The binder covers a patch of an SRPBCC family protein from Myxococcota, where a proline-bearing loop and neighbouring strands lie beside two helical stretches. Small nonpolar side chains and exposed backbone fill the middle, with charged residues around the rim.

Target sequence: MARLEHRLDVDAPPEDALDLVGDFTILSDFHPQVAICDVEGDGVGATRALTLGDGSEAVERLVALHPDGYEYEHVAGQAPLTRYRGRVRVIPRGAGCTIIWSAEVHAERDEVKVVRRLLGLIETGAESAKRFLEG

The starting binder is a 94-residue minibinder with three helices: SDEEEFLEELEKILKAARRFGVYELLKNDGDEDSDEEAEERVRKYLEVALEKLLKKFYPDEEDIEEIVEELVDEFAEEVVEEAKEEVEELKKKQ

In silico complex, binder last:
Amino acid sequence: MARLEHRLDVDAPPEDALDLVGDFTILSDFHPQVAICDVEGDGVGATRALTLGDGSEAVERLVALHPDGYEYEHVAGQAPLTRYRGRVRVIPRGAGCTIIWSAEVHAERDEVKVVRRLLGLIETGAESAKRFLEG
Amino acid sequence: SDEEEFLEELEKILKAARRFGVYELLKNDGDEDSDEEAEERVRKYLEVALEKLLKKFYPDEEDIEEIVEELVDEFAEEVVEEAKEEVEELKKKQ
């Protein structure tokens, strides 16, 4: 079981950041590696089917909504990844905010490589969101 | 309608490809060949996304690869130019 986390300070109001990164349904609107984000359902229990720019695919489910963000999980059964539970949070910081994007991850093999890839995706998404929000 | 939905999803893909182009250009800023490499990666991105889109709306189409190639050729240059313009605007804000 590995835990990863990325923290990013953003010079934009927390409500603007929440409208972007805190919305499960619009990941492809800001994450440059996500070409397609097909959502089915509403609210907790909804799924997003992702097609990444490299052709890889994933399905994730919204598992909790919070005032400061949401939690989601990978739909089970994709080797080598056996568990993934992610969380996006936006925390006020003066007039701006901090985006905290974290996950708990387990893979049956190559866990270090899997974790680095997933952290890279989180970092890229958060940095792109910051650029959008500060522009 | 299915046609309206297709066009809406196509527009989303083109916007996503532009964001990817901006990311690629910024990642390699200052590299002499970075623009050419970014265009190649944007073309690949569009191939992946457009193939998926066409299979969703036209699953029985036998010429998907050829149609994807035509659509990439049609849109890639504009997407890359729009990404370059956005990068220039970001640099002006310093």

All structures here are computed, and every verdict on binding comes from prediction, not measurement. Each design makes replacements in the template, the best binder so far. Residues belong to the binder unless marked as the target's.

Problem: In helix 1, Y23 packs against target P32 and T124, and L26 against target R131. How does Y23L+L26W change predicted affinity?

Solution: It probably lowers it sharply. L23 only grazes the target and W26 finds no steady contact. Leucine may be too small to replace the ring at 23, though either replacement could be responsible. The template stays.

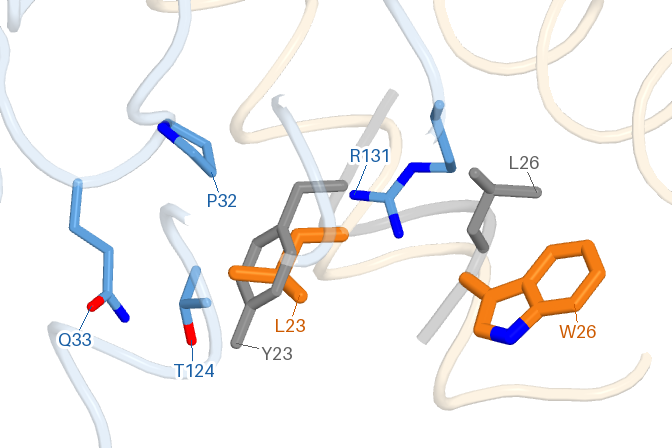
Y23L+L26W near target P32, T124 and R131, with old side chains gray, new ones orange and target residues blue. Here and below, any dashes link polar atoms that lie close in one sampled model; a bond that most other predictions lack is treated as absent in the text.

Problem: E9 in helix 1 sits near the like-charged target D38, and V48 in helix 2 rests on target G55. What is the net predicted effect of E9D+V48K?

Solution: A large loss in binding, with no reliable pose. Aspartate keeps the unfavorable charge, and a long, charged lysine may suit the flat glycine surface poorly.

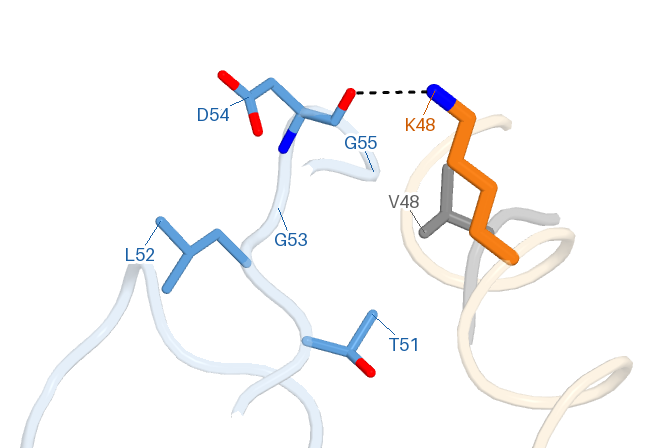
V48K beside target G53, D54 and G55.

Problem: Y23 lies on target P32 and T124, while K52 in helix 2 packs on target I36 and forms a salt bridge with target E57. In the model, does Y23W+K52L tighten or loosen the complex?

Solution: It loosens it greatly, leaving the binder's placement uncertain. Leucine cannot form the salt bridge, a plausible cause, but the pair does not reveal tryptophan's own effect.

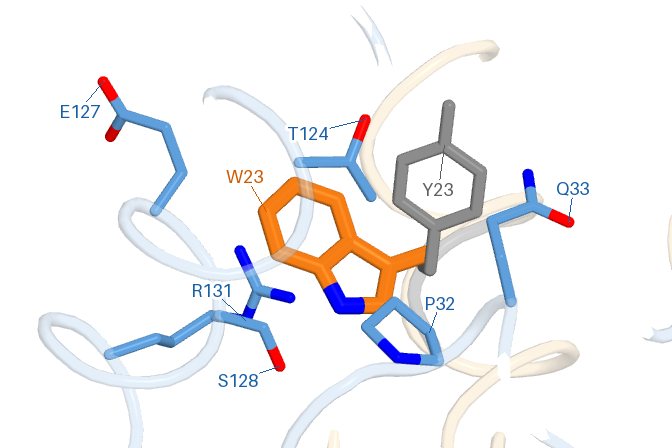
Y23W laid onto the template's pose, near target P32, T124 and R131.

Problem: E9 is close to target D38, and A49 in helix 2 brushes target A35 and I36. Say what E9S+A49V does to the modelled interaction.

Solution: Nothing notable; it holds, and the template stays. S9 removes the like charge and V49 packs on target A35 and G53. Neighbouring contacts shift, and Y45 loses hydrogen bonds to the backbone of target V34 and A35, so gains and losses may cancel.

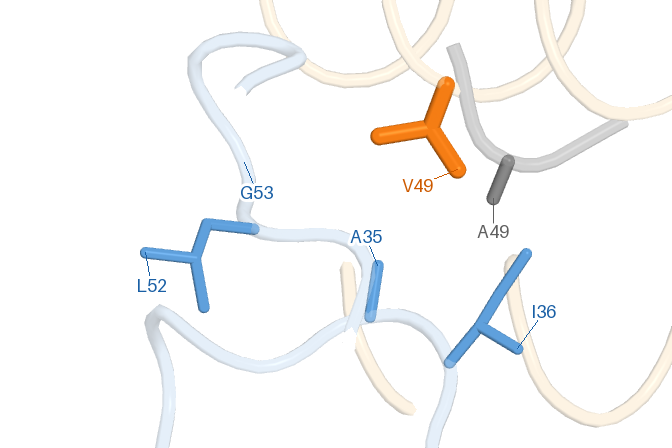
A49V beside target A35, I36 and G53.

Problem: In helix 1, R19 hydrogen-bonds to the backbone of target S28 and D29 and packs on target D29 and F30. F20 rests on target P32. Is R19L+F20Q predicted to make the binder less effective?

Solution: Yes, far less, and no dependable pose emerges. Leucine's side chain cannot donate hydrogen bonds, and glutamine offers the proline no aromatic face. Either loss could matter.

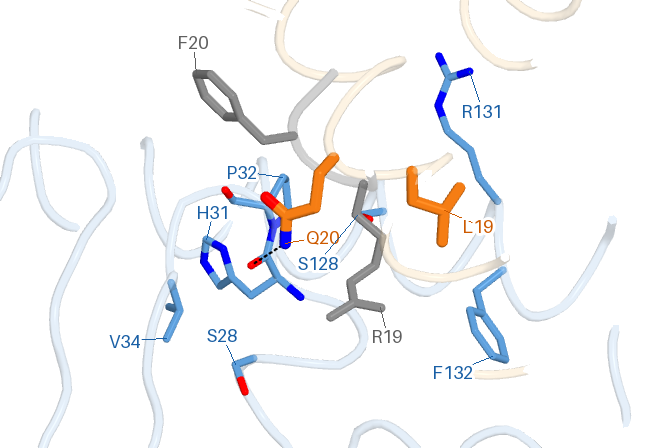
R19L+F20Q near target S28, H31 and P32.

Problem: F20 packs on target P32, while D35 in helix 2 has no steady target contact. Explain what F20L+D35E does to predicted binding.

Solution: It impairs binding severely, and the model cannot place the binder with confidence. D35E is a mild change away from the contacts, so suspicion falls on losing the ring against the proline.

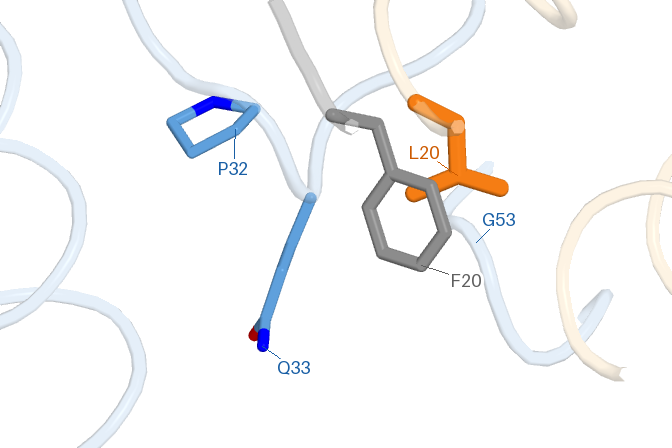
F20L beside target P32, Q33 and G53.

Problem: F20 covers target P32, and K52 meets target I36 and E57. How does F20L+K52L change predicted affinity?

Solution: It probably lowers it steeply; no trustworthy pose is found. Both leucines are nonpolar, but that alone seems a poor substitute for an aromatic ring and a charge pair.

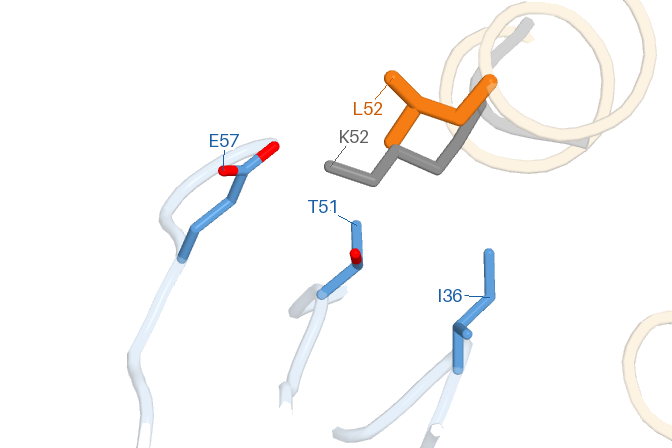
K52L laid onto the template's pose, near target I36, T51 and E57.

Problem: A16 in helix 1 lightly touches target S28, V34 and A35. Y45 in helix 2 hydrogen-bonds to the backbone of target P32, V34 and A35, and packs on target A35 and G53. What is the net predicted effect of A16L+Y45W?

Solution: A heavy loss in binding, without a settled pose. Both side chains grow and may crowd the site, and tryptophan lacks the hydroxyl that reaches the target backbone.

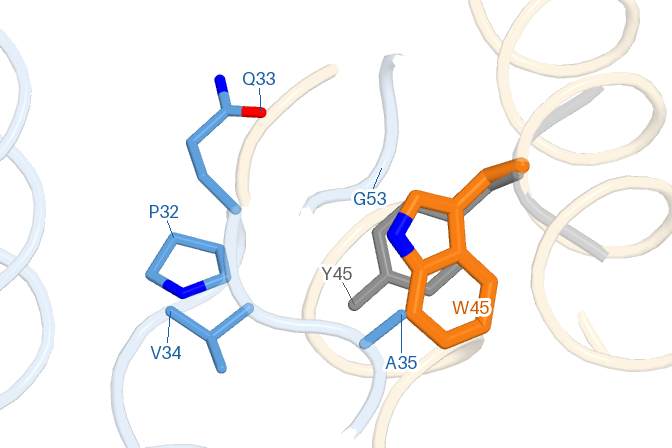
Y45W laid onto the template's pose, near target P32, V34 and A35.

Problem: The binder's D29, in a loop, makes no steady contact, whereas Y45 bonds to the target backbone. In the model, does D29A+Y45M tighten or loosen the complex?

Solution: It loosens it. A29 stays out of contact, and M45 keeps the packing on target A35 and G53 but not the hydrogen bonds, which likely explains the drop. I13 also leaves target I36, and new packing on target Q33 and T51 does not compensate.

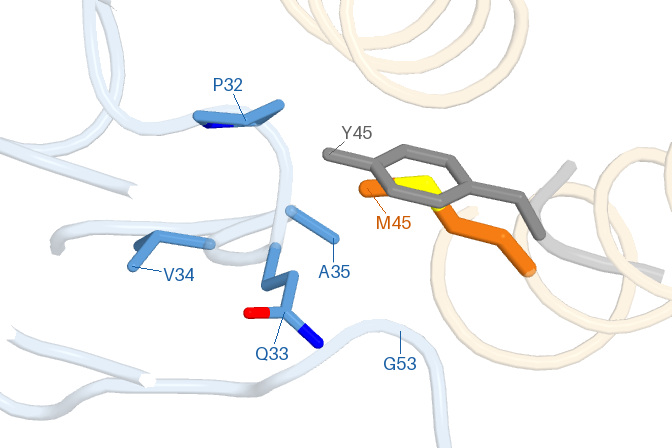
Y45M beside target P32, V34, A35 and G53.

Problem: Y45 bonds to the backbone around target V34, and K52 pairs with target E57. Say what Y45M+K52L does to the modelled interaction.

Solution: It loosens it drastically, and the pose becomes unreliable. Y45M fared less badly beside D29A, suggesting that losing the lysine adds a cost of its own.

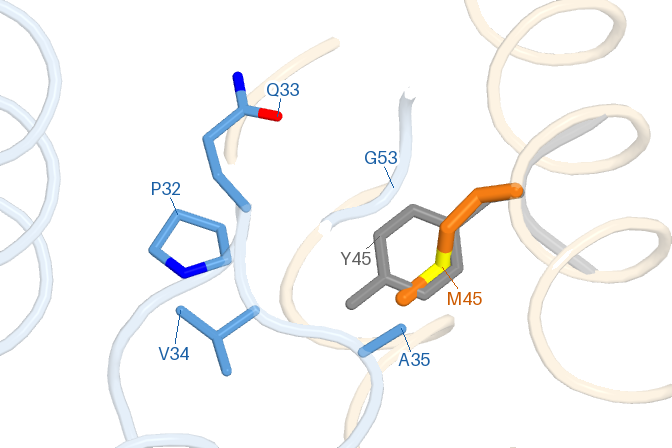
Y45M laid onto the template's pose, near target P32, V34 and A35.

Problem: In helix 2, A49 skims target A35 and I36, and K56 forms a salt bridge with target D38. Is A49T+K56E predicted to make the binder less effective?

Solution: Yes, much less, with no convincing pose. Valine, similar in shape to threonine, was tolerated at 49, so the likelier cause is glutamate turning attraction to target D38 into repulsion.

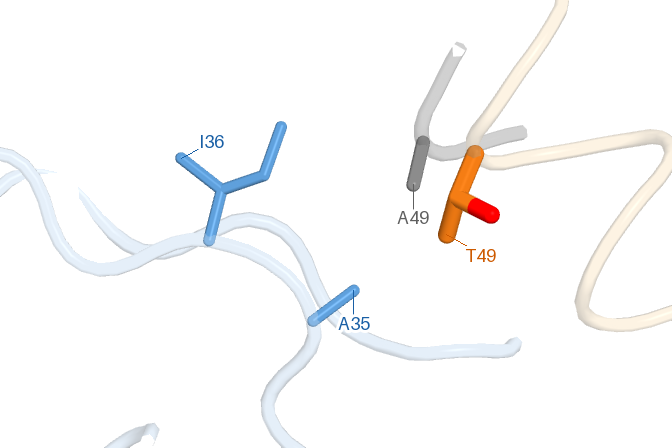
A49T beside target A35 and I36.

Problem: L26 in helix 1 and L90 in helix 3 both pack on target R131. Explain what L26Q+L90Y does to predicted binding.

Solution: It enhances binding, and this design becomes the template. Q26 only just reaches target R131 and Y90 has no steady contact, so the contacts do not explain the gain.

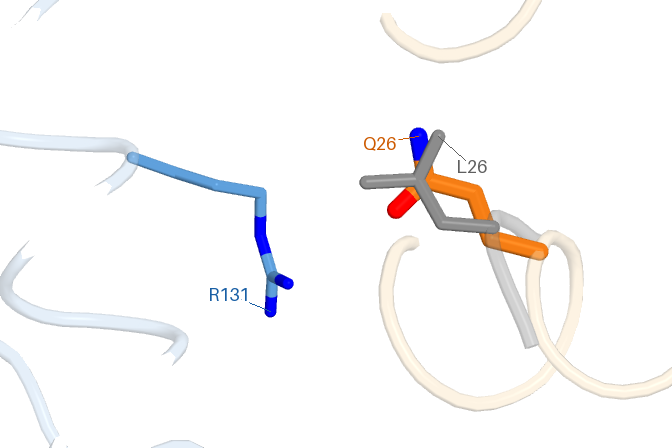
L26Q beside target R131.

Problem: A16 grazes target S28, P32, V34 and A35, and V48 sits on target G55. How does A16L+V48Y change predicted affinity?

Solution: It probably lowers it greatly, and the binder has no clear placement. Both positions lie close to the target, so larger side chains may hold the helices away.

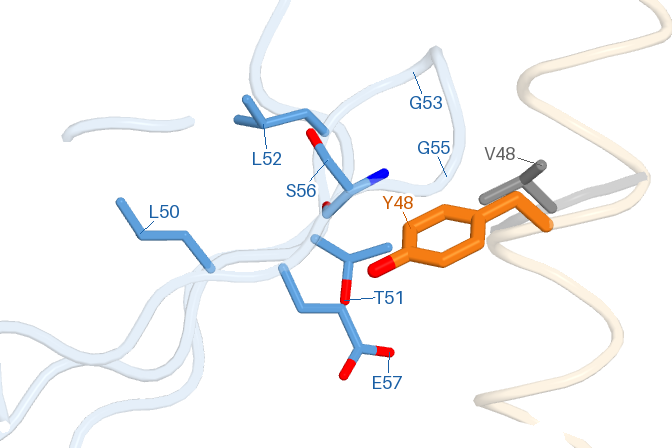
V48Y laid onto the template's pose, near target T51, G53 and G55.

Problem: V48 packs on target G55, and K56 pairs with target D38. What is the net predicted effect of V48T+K56Q?

Solution: A major loss in binding, with no credible pose. Threonine makes a nonpolar contact more polar and glutamine gives up the salt bridge; both may contribute.

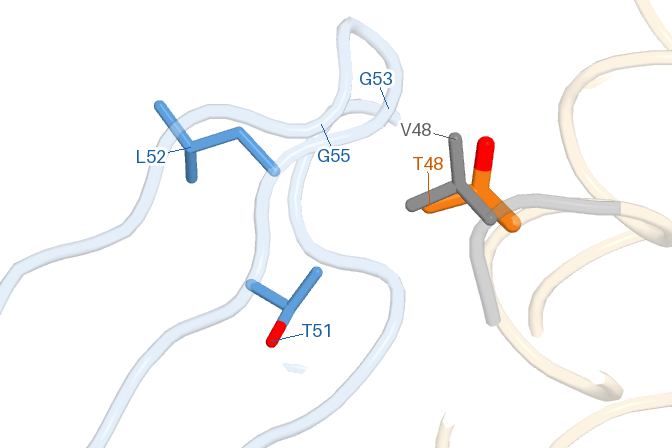
V48T beside target L52, G53 and G55.

Problem: F20 rests on target P32, and Q26 lightly touches target R131. In the model, does F20W+Q26M tighten or loosen the complex?

Solution: It loosens it severely, leaving the pose in doubt. Tryptophan may be too bulky at 20, and methionine removes a polar group beside the arginine.

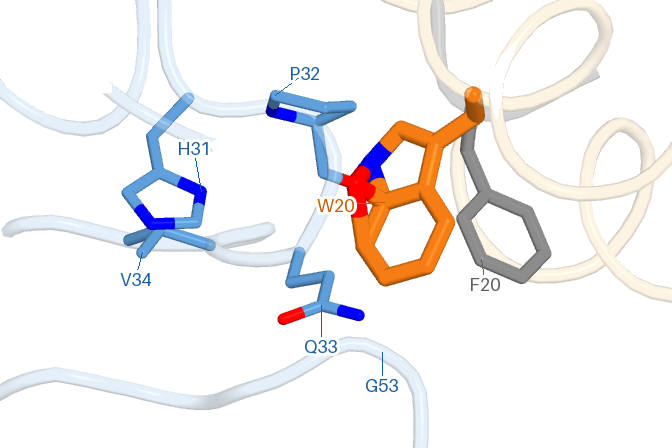
F20W beside target H31, P32 and Q33.

Problem: I13 in helix 1 packs on target I36, and K56 bridges to target D38. Say what I13R+K56Y does to the modelled interaction.

Solution: It loosens it greatly, and no firm pose results. A charge replaces a nonpolar contact while a salt bridge is given up, and either could be costly.

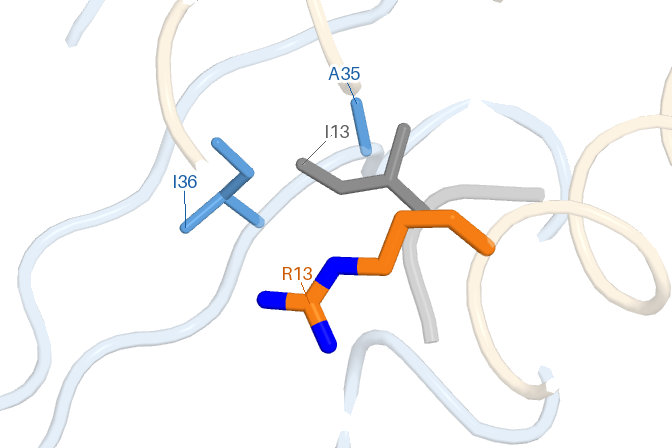
I13R beside target A35 and I36.

Problem: Y23 packs on target P32 and T124, while K27, also in helix 1, has no steady contact. Is Y23W+K27E predicted to make the binder less effective?

Solution: No, far more effective, and this design becomes the template. W23 keeps tyrosine's contacts and extends across target E127, S128 and R131, while E27 forms a salt bridge with target R131. A broader ring and a complementary charge plausibly both help, though neither is tested alone. The earlier loss with Y23W+K52L may therefore owe more to K52L.

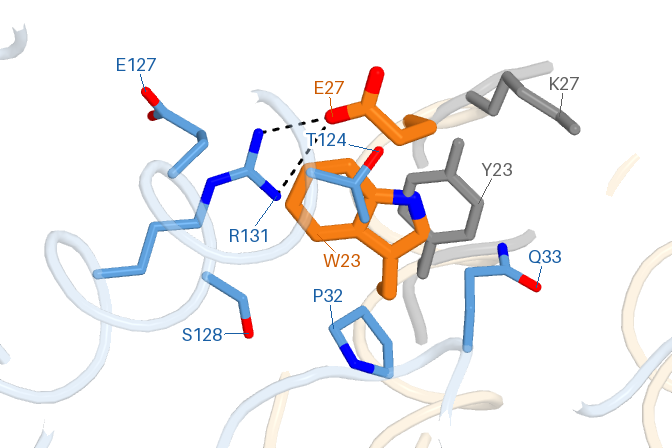
Y23W+K27E near target P32, T124, E127, S128 and R131.

Problem: S34 in helix 2 makes no steady contact, and V48 now packs on target G53 and G55. Explain what S34A+V48T does to predicted binding.

Solution: It impairs binding. A34 remains out of contact, T48 merely skims target T51, L52, G53 and G55, and both W23 and E27 lose target R131. Weaker packing at 48 may let the whole binder shift.

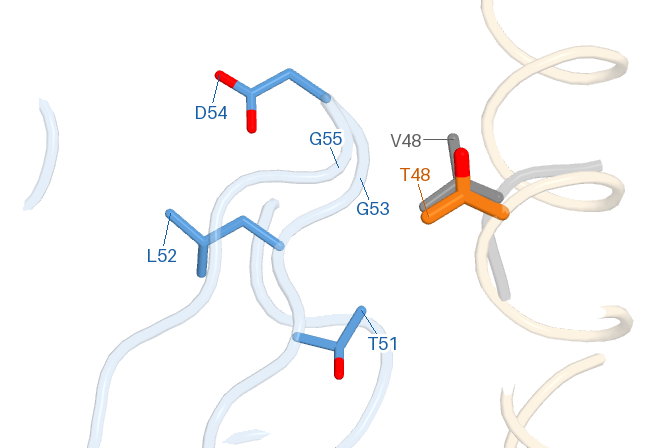
V48T near target T51, G53 and G55.

Problem: In this template Q26 hydrogen-bonds to target R131, and V48 covers target G53 and G55. How does Q26L+V48T change predicted affinity?

Solution: It probably lowers it sharply. L26 packs on target R131 without the hydrogen bond, and T48 again makes only glancing contact. The loss exceeds that of S34A+V48T, suggesting that glutamine matters at 26. The template stays.

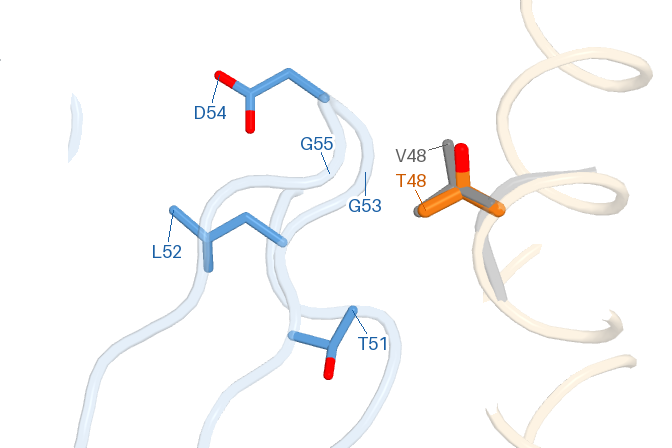
V48T beside target L52, G53 and G55.

The best design overall carries Y23W+L26Q+K27E+L90Y. It has a confidently modelled interface and is predicted to bind far better than the starting binder.

Final sequence: SDEEEFLEELEKILKAARRFGVWELQENDGDEDSDEEAEERVRKYLEVALEKLLKKFYPDEEDIEEIVEELVDEFAEEVVEEAKEEVEEYKKKQ

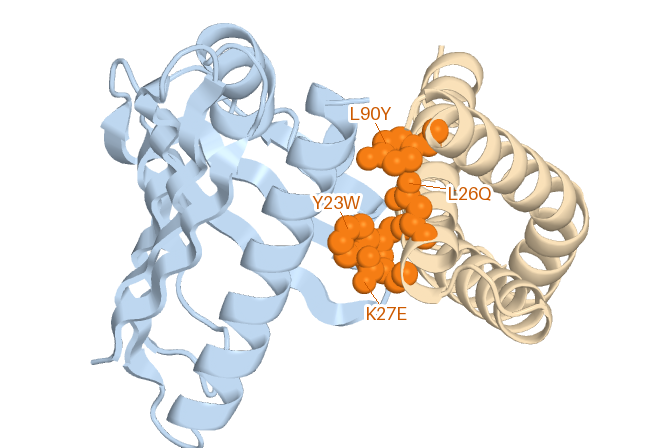
The final complex, with the target pale blue, the binder pale orange and side chains that differ from the start as orange spheres.

Because replacements come in pairs, preferences at single positions are inferences. In the middle of the patch, the predictions favor closely fitting side chains: F20 on target P32 and Q33, I13 on target I36, a small A16 against target A35, and a compact, nonpolar V48 on target G53 and G55. They also favor R19 and Y45, which hydrogen-bond to exposed target backbone.

At the rim, the predictions favor positive K52 and K56 opposite target E57 and D38. Around target R131 they favor a broad W23, a hydrogen-bonding Q26 and a negative E27, with Y90 packing on target R131 and G135 in the final model. Positions 9 and 49 appear to allow some change. The predictions argue against added bulk at 16, 20, 45 or 48, polar side chains at 13 or 48, and giving up the ring at 20, the backbone hydrogen bonds or the salt bridges.